# Mutating a minibinder against a bacterial RimI-like acetylase

The target is a bacterial enzyme resembling RimI, the ribosomal protein S18 acetylase, and the starting design is a 64-residue minibinder. All structures here are computer models, and every effect on binding is predicted from the modelled interfaces rather than measured.

Target sequence: MRIEQVTLATSALIDSLCDLLIDSVHGGAAVGFLAPLVPTEAAAYWREVFGKLSAHQVLFVARHRGKVLGAVQLALCERDDGRHRAEVQKLLVLSTCQGQGLATMLMRELETFALAQGRQLLVLGADAGSKADSVYRHLGWQHAGEIPAYTKCPCGELHATAYFYKQLAALDTGR

Starting design: SEREEFADELFDFLLASGGRRRDFMRMIPEAYRRAGLEHLREDPEFQEALREFIERNKDMLRED

Here is the predicted structure of the unmutated complex.
Amino acid sequence: MRIEQVTLATSALIDSLCDLLIDSVHGGAAVGFLAPLVPTEAAAYWREVFGKLSAHQVLFVARHRGKVLGAVQLALCERDDGRHRAEVQKLLVLSTCQGQGLATMLMRELETFALAQGRQLLVLGADAGSKADSVYRHLGWQHAGEIPAYTKCPCGELHATAYFYKQLAALDTGR
Amino acid sequence: SEREEFADELFDFLLASGGRRRDFMRMIPEAYRRAGLEHLREDPEFQEALREFIERNKDMLRED
């Protein structure tokens, strides 16, 4: 298994990413889609993602024998007053691989990359009380608050979104 | 490469063990066999590859 930044949209990669997104949405993940999510909608999303990739929008995948087991995106803030921060987006792990530390590996790779890009603060939003909420707390992210009725889950219900932040170790040690 | 195939077999068994260190360690002889490297279990290159795999994947390995 390898965690890698991807930049080229091959058919095989798009198909595997579609399987990952559909698995996540149908498992109840609040990642911007209602269920059911069909393959053509998933493919359209990933083609849009690849079209937006740049020095300030990156995609990491965990890939094993050609299959994507997990993915995460990072948006590097381009505002003059925000070049120290970045936003983590769309952390996805296949249901068959959950609870085994793959999310931790993806997040550590992303933190290493963000620090290398001069980013010192990471932020994210997650479905409040979800498994994702628990993962971020375990990873040492700080809870910043909740916004009620912020996100519609795949079932169509409104859920609160919990917001988290993490200062990278270089900031906390006076670097 | 033979090291890449060995690492792929090790990862299959890492997933199969559920990340339990003891169970994973018991599966290592089979990882050598499936990679066609059974005759190289004492070879320093593949012992190093195993050590590197364990360190790289330590977040997916847990004590029993």
């Amino acid at each position: 298994m390898r965690i890698e930044q991807v930049t080229l949209a091959t058919s095989a990669l798009i198909d595997s990413l579609c399987d990952l997104l559909i698995d996540s949405v149908h498992g109840g993940a609040a990642v911007g889609f209602l269920a059911p999510l069909v393959p053509t909608e998933a493919a359209a999303y990933w083609r849009e993602v690849f079209g937006k990739l740049s020095a300030h929008q990156v995609l990491f995948v965990a890939r094993h024998r050609g299959k994507v087991l997990g993915a995460v995106q990072l948006a590097l803030c381009e505002r003059d007053d925000g070049r120290h921060r970045a936003e983590v987006q769309k952390l996805l792990v296949l249901s068959t691989c959950q609870g085994q530390g793959l999310a931790t590996m993806l997040m550590r790779e992303l933190e290493t990359f963000a620090l290398a890009q001069g980013r010192q603060l990471l932020v994210l939003g997650a479905d409040a009380g979800s498994k994702a909420d628990s993962v971020y707390r375990h990873l040492g992210w700080q809870h910043a608050g909740e916004i009620p009725a912020y996100t519609k889950c795949p079932c169509g219900e409104l859920h609160a979104t919990a917001y988290f932040y993490k200062q990278l170790a270089a900031l906390d040690t006076g670097r | 490469s033979e090291r890449e195939e060995f690492a792929d077999e090790l990862f299959d068994f890492l997933l199969a063990s559920g990340g339990r260190r003891r169970d994973f360690m018991r599966m290592i002889p089979e990882a050598y066999r499936r990679a066609g490297l059974e005759h190289l279990r004492e070879d320093p290159e593949f012992q190093e590859a195993l050590r590197e795999f364990i360190e790289r994947n330590k977040d997916m390995l847990r004590e029993d």

The binder meets the target with two helices. On helix 1, E5, E9 and D12 form salt bridges with the target's loop residue R65, and D12 also hydrogen-bonds to H64 on a target strand. The binder's D8 lies against H64 and R65, while its F11 nestles among the target's M1, H64 and L69.

On helix 3, D59 rests against a target helix at T104 and R108, making a salt bridge with the arginine. Beside it, the binder's M60 fits against the target's Q100, G101, L102 and M105. This design is our first lead.

## 1. D8E and G19S

With D8E and G19S, the modelled interaction gets weaker. In the current lead, D8 sits against the target's H64 and R65, and the loop residue G19 just brushes the target's Q100. The mutant cannot be placed reliably, so its contacts are unknown. Glutamate keeps the charge but may be too long here, or serine may restrict a loop that needs glycine's flexibility. We keep neither.

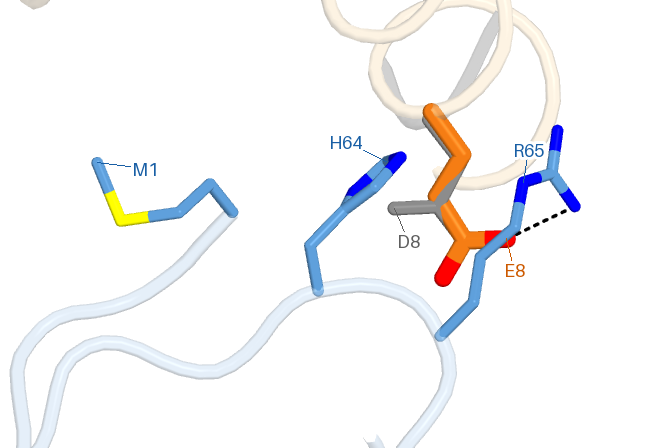
D8E beside the target's M1, H64 and R65, with the old side chain in gray, the new one in orange and target residues in blue. Each close-up shows one of several predicted models, with close polar atoms joined by dashes; the text goes by what most predictions agree on, which may be fewer bonds.

## 2. Q47R, N57Y and D59E

The helix 3 mutant Q47R, N57Y and D59E comes out far behind in the prediction. Originally Q47 has no consistent partner, N57 grazes the target's M1 and M105, and D59 pairs with the target's R108. The mutant has no dependable binding geometry. A longer acid or a bulky ring could disturb how the helix seats, but we cannot assign the loss to any one mutation.

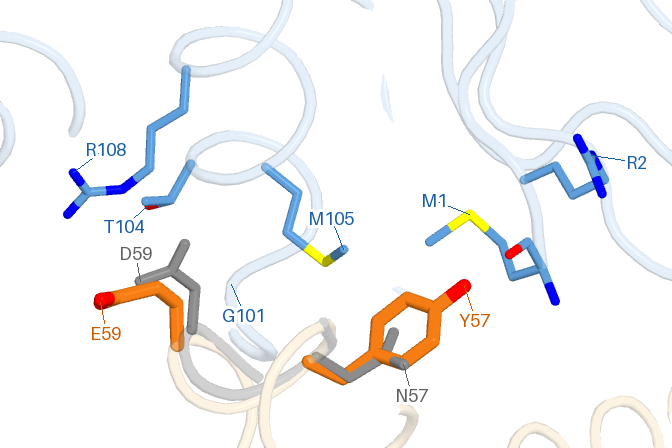
D59E and N57Y laid onto the earlier design's pose, with the target's M1, R2, G101, T104, M105 and R108.

## 3. D8Y, E9I and D59E

Combining D8Y, E9I and D59E is predicted to be very harmful. Two acids near the target's R65 become uncharged, removing E9's ability to form its salt bridge, while the acid facing the target's R108 grows longer. The model no longer settles on a pose. Lost charge and crowding by the tyrosine are both plausible causes, and the starting design stays.

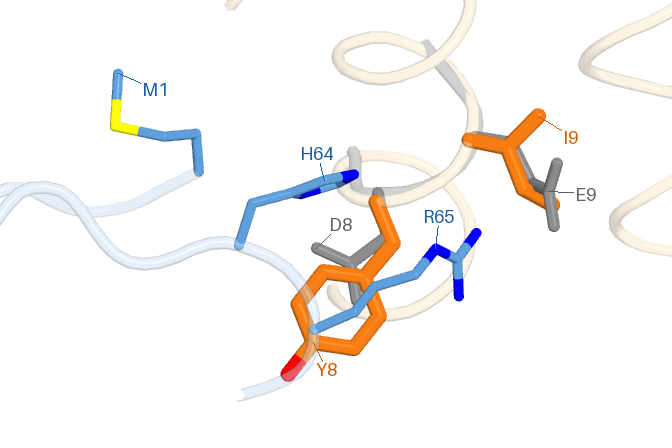
D8Y and E9I superposed on the earlier design's pose, near the target's M1, H64 and R65.

## 4. E5L, E9D and D12Y

Under E5L, E9D and D12Y, the modelled interface deteriorates sharply. All the original side chains form salt bridges with the target's R65, and D12 also hydrogen-bonds to its H64. Of the replacements, only the shortened acid at 9 still carries a charge. The mutant's placement is uncertain, but stripping negative charge from around an arginine is a reasonable explanation.

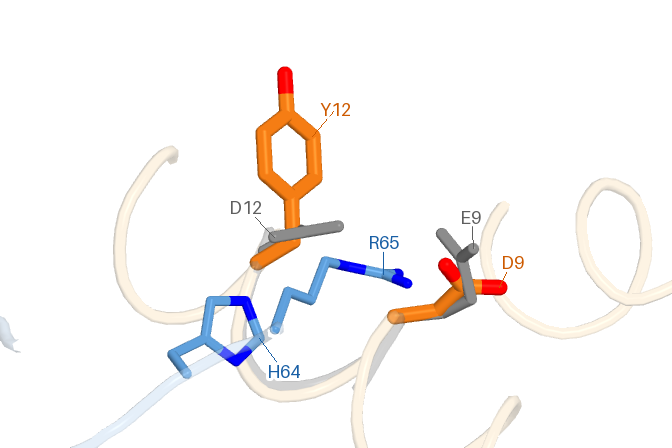
D12Y and E9D laid onto the earlier design's pose, facing the target's H64 and R65.

## 5. E5K, L15A and D59L

The mutant carrying E5K, L15A and D59L is far inferior by the score. Lysine puts a positive charge where E5 paired with the target's R65, and leucine cannot reproduce D59's salt bridge to the target's R108. Alanine trims a helix 1 residue that lightly touched the target's Q100. No trustworthy pose emerges, perhaps because both helices lose charge complementarity at once.

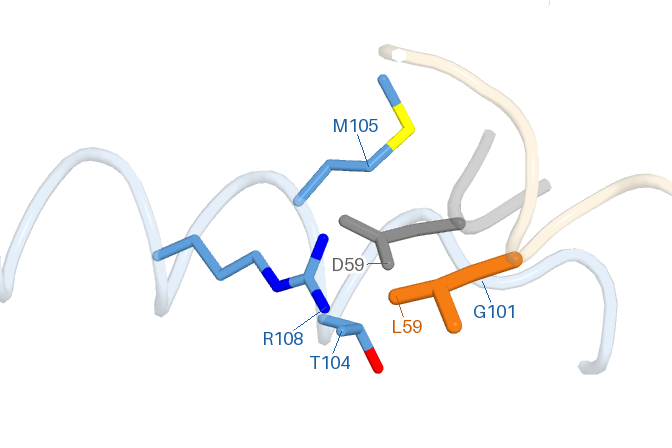
D59L with the target's G101, T104, M105 and R108.

## 6. D8S and D12I

D8S together with D12I makes the modelled interaction much weaker. Both aspartates face the target's H64 and R65. Serine is smaller and neutral, and isoleucine's side chain can offer neither D12's hydrogen bond nor its salt bridge. The complex becomes poorly defined, consistent with this polar patch preferring acids. The current lead is unchanged.

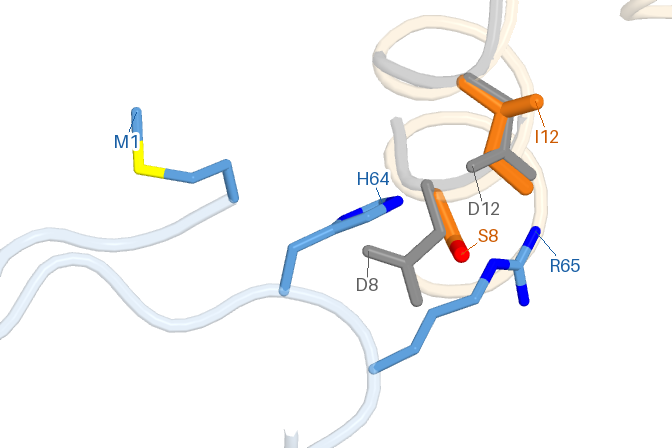
D8S and D12I overlaid on the earlier design's pose, beside the target's M1, H64 and R65.

## 7. R41A

R41A on its own falls far behind in the prediction. The arginine lies in a binder loop and has no persistent contact with the target, yet the alanine mutant cannot be docked with any certainty. The contacts do not explain this, and the mutant is set aside.

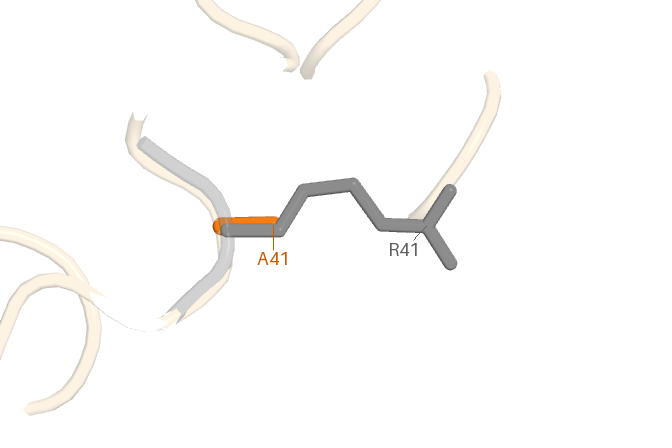
R41A laid onto the earlier design's pose, with no target residue close enough to draw.

## 8. E9A, R41A and R56Y

With E9A, R41A and R56Y, the modelled interface improves. On helix 3, R56 only skimmed the target's M105, whereas Y56 lies against the target's R2 and M105 and hydrogen-bonds to the backbone of I3. Tyrosine suits such a spot, offering a flat ring for packing and a hydroxyl for an exposed strand backbone.

A9 gives up its salt bridge and keeps only a faint contact with the target's R65, while position 41 still has no partner. The tyrosine is the likeliest source of the gain, though it is not tested alone. Notice that R41A, so costly by itself, is tolerated in this combination. All three mutations enter the current lead.

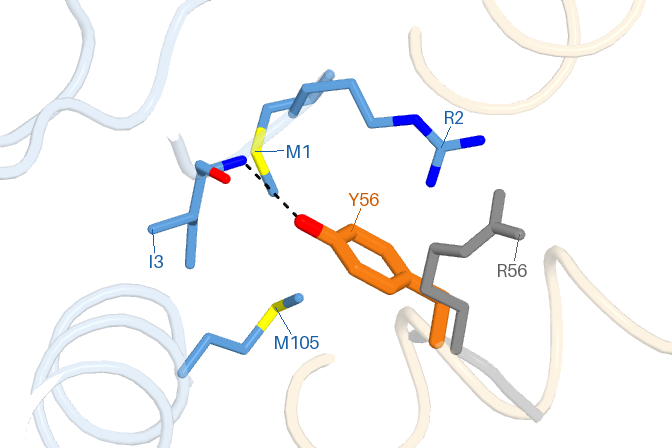
R56Y against the target's M1, R2, I3 and M105.

## 9. F13V

F13V is predicted to be helpful. Neither phenylalanine nor valine at this helix 1 position makes a lasting contact with the target. The smaller side chain might change how the binder's own helices fit together, but the interface contacts offer no explanation. V13 is carried forward.

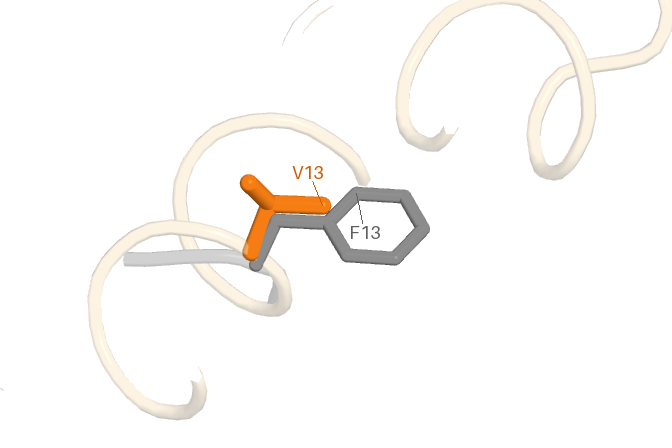
F13V, with no target residue near enough to be shown.

## 10. N57H and L61I

The N57H and L61I mutant comes out ahead in the prediction. Where N57 only grazed the target's M1 and M105, H57 hydrogen-bonds to the M1 backbone and sits against M105. Like tyrosine next door, histidine combines a ring with a polar group. The binder's loop position 61 makes no regular contact before or after, so the histidine probably matters more, although the two are not separated. Both join the current lead.

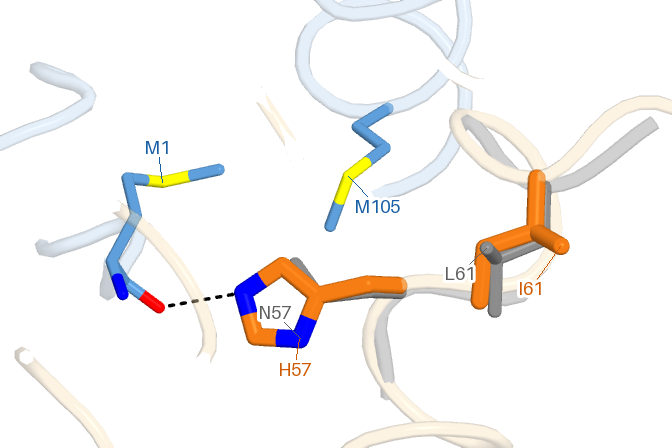
N57H and L61I, with the target's M1 and M105.

## 11. A16E

A16E leaves the modelled interaction essentially unchanged. This helix 1 position finds no stable partner on the target as either alanine or glutamate, so the added charge seems to have nothing to pair with. The current lead keeps A16.

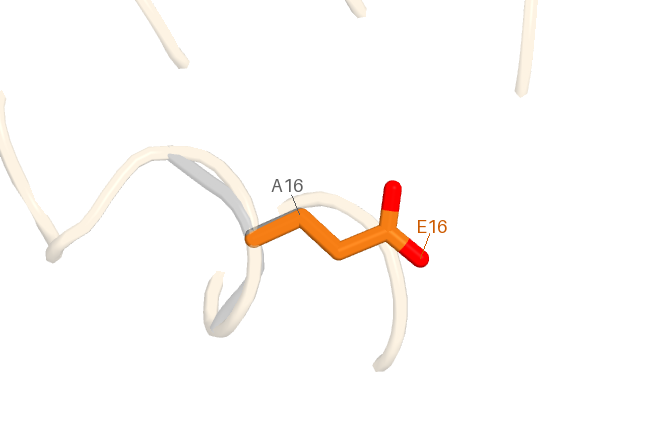
A16E, with no target residue within drawing range.

## 12. E5M and Y56L

Introducing E5M and Y56L makes the modelled interface much worse. Methionine cannot maintain E5's salt bridge to the target's R65. Leucine is hydrophobic but lacks the ring that Y56 lays against the target's R2 and M105, and its side chain cannot hydrogen-bond to the I3 backbone. The mutant has no convincing pose, and either loss could be responsible.

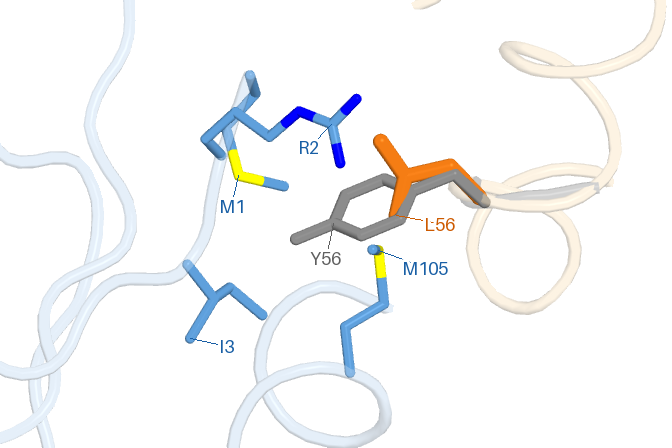
Y56L placed onto the earlier design's pose, with the target's M1, R2, I3 and M105.

## 13. D59E and I61F

The pair D59E and I61F is inferior by the score. E59 preserves the contacts with the target's T104 and R108, salt bridge included, and additionally reaches M105. Position 61 still does not engage the target. Elsewhere, the binder's R62 gains a hydrogen bond to the target's G99 backbone, but the binder's M60 loses contact with the target's L102. Perhaps the end of helix 3 shifts, trading good hydrophobic packing for less useful contacts. Neither mutation is retained.

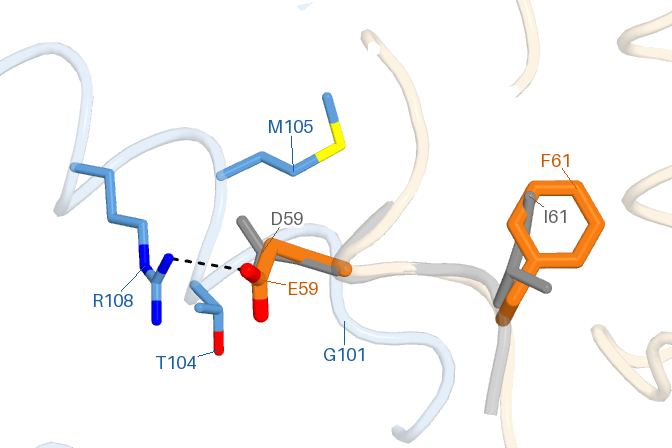
D59E and I61F, with the target's G101, T104, M105 and R108.

## 14. D12N and R62Q

D12N with R62Q is predicted to do considerable harm. Asparagine is nearly aspartate's shape and could in principle still hydrogen-bond to the target's H64, but it cannot form a salt bridge with R65. The binder's loop residue R62 has no regular target contact in the current lead. The mutant's pose is unresolved, and the missing charge at 12 is the natural suspect, though R62Q may contribute.

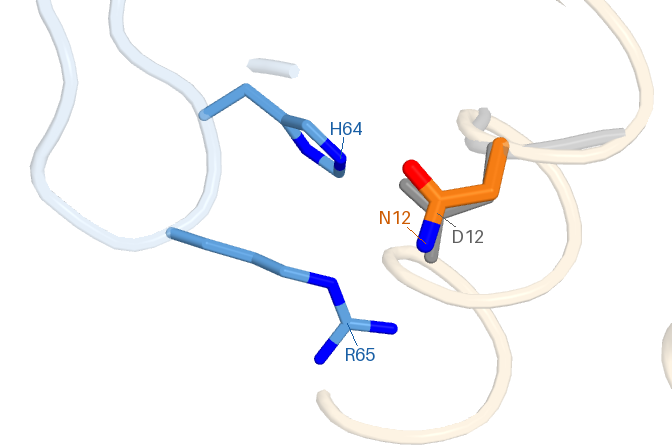
D12N laid onto the earlier design's pose, next to the target's H64 and R65.

## 15. Y56K and H57Y

When Y56K and H57Y are made together, the modelled interaction weakens. K56 merely brushes the target's M1 and M105, losing the tyrosine's contact with R2 and its hydrogen bond to I3. Y57 keeps histidine's backbone hydrogen bond to the target's M1 and lies against both M1 and M105.

The binder's G19 gains a backbone hydrogen bond to the target's Q100, but D8 and D59 lose their packing against the target's R65 and R108, respectively. A tyrosine at 57 apparently does not make up for losing the one at 56, and the current lead stands.

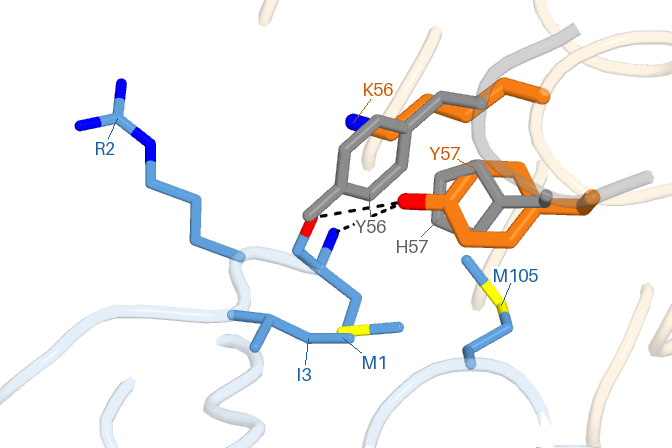
Y56K and H57Y beside the target's M1, R2, I3 and M105.

## 16. D59A and M60I

The D59A and M60I mutant comes out behind in the prediction. A59 still touches the target's T104 but loses R108 and the salt bridge. I60 retains the target's Q100, G101 and M105, yet no longer reaches L102, probably because the branched side chain is shorter than methionine. Either change could account for the drop, and neither is kept.

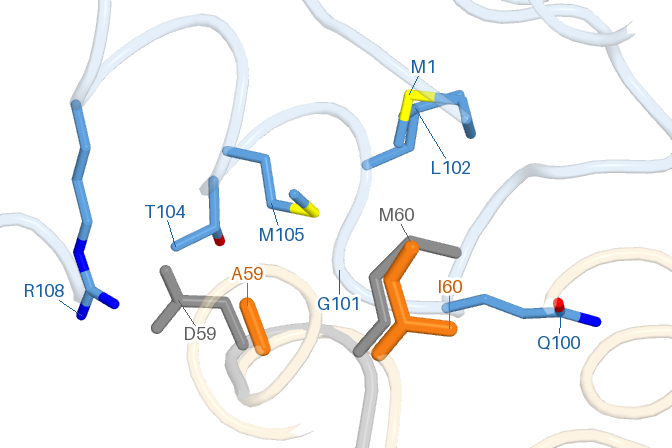
M60I and D59A among the target's M1, Q100, G101, L102, T104, M105 and R108.

## 17. M60F

With M60F, the modelled interface deteriorates. Phenylalanine keeps contact with the target's Q100, L102 and M105 but loses G101. Because this is a single mutation, we can pin the effect on position 60. Flexible methionine seems to follow the surface where the target's loop enters its helix better than a rigid ring does. The current lead keeps M60.

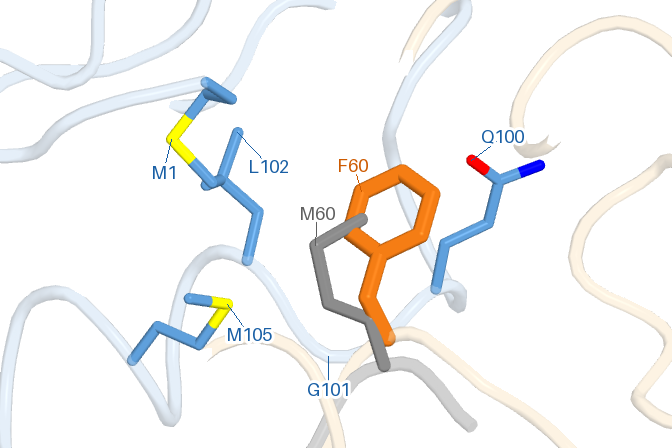
M60F against the target's M1, Q100, G101, L102 and M105.

## The final design and what the target wants

The best design overall is mutant 10, which carries E9A, F13V, R41A, R56Y, N57H and L61I. It is far superior to the starting design by the score, and its interface is predicted with confidence.

Final design: SEREEFADALFDVLLASGGRRRDFMRMIPEAYRRAGLEHLAEDPEFQEALREFIEYHKDMIRED

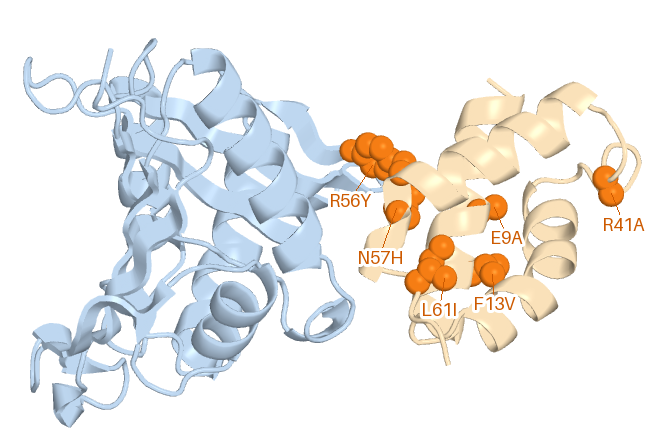
The whole final complex, with the target in pale blue, the binder in pale orange and side chains that differ from the start as orange spheres.

On helix 1, the predictions favor acids facing the target's H64 and R65: E5, D8 and D12. Every mutant altering one of these fares worse, though always with other mutations present, whereas the acid at 9 can be spared. The binder's F11 supplies aromatic packing against the target's M1, H64 and L69, but is never varied.

On helix 3, they favor rings that can also hydrogen-bond, with Y56 and H57 reaching the backbone of the target's I3 and M1 while covering its M105. They also favor a short acid at 59 for the target's R108, and a flexible methionine at 60 that spans the target's Q100, G101, L102 and M105.

The predictions argue against stripping charge from positions 5, 12 and 59, replacing the tyrosine at 56 with leucine or lysine, and putting a rigid or branched side chain at 60. Positions away from the interface also need checking in context, since 13 and 41 change the predicted outcome without any steady hold on the target.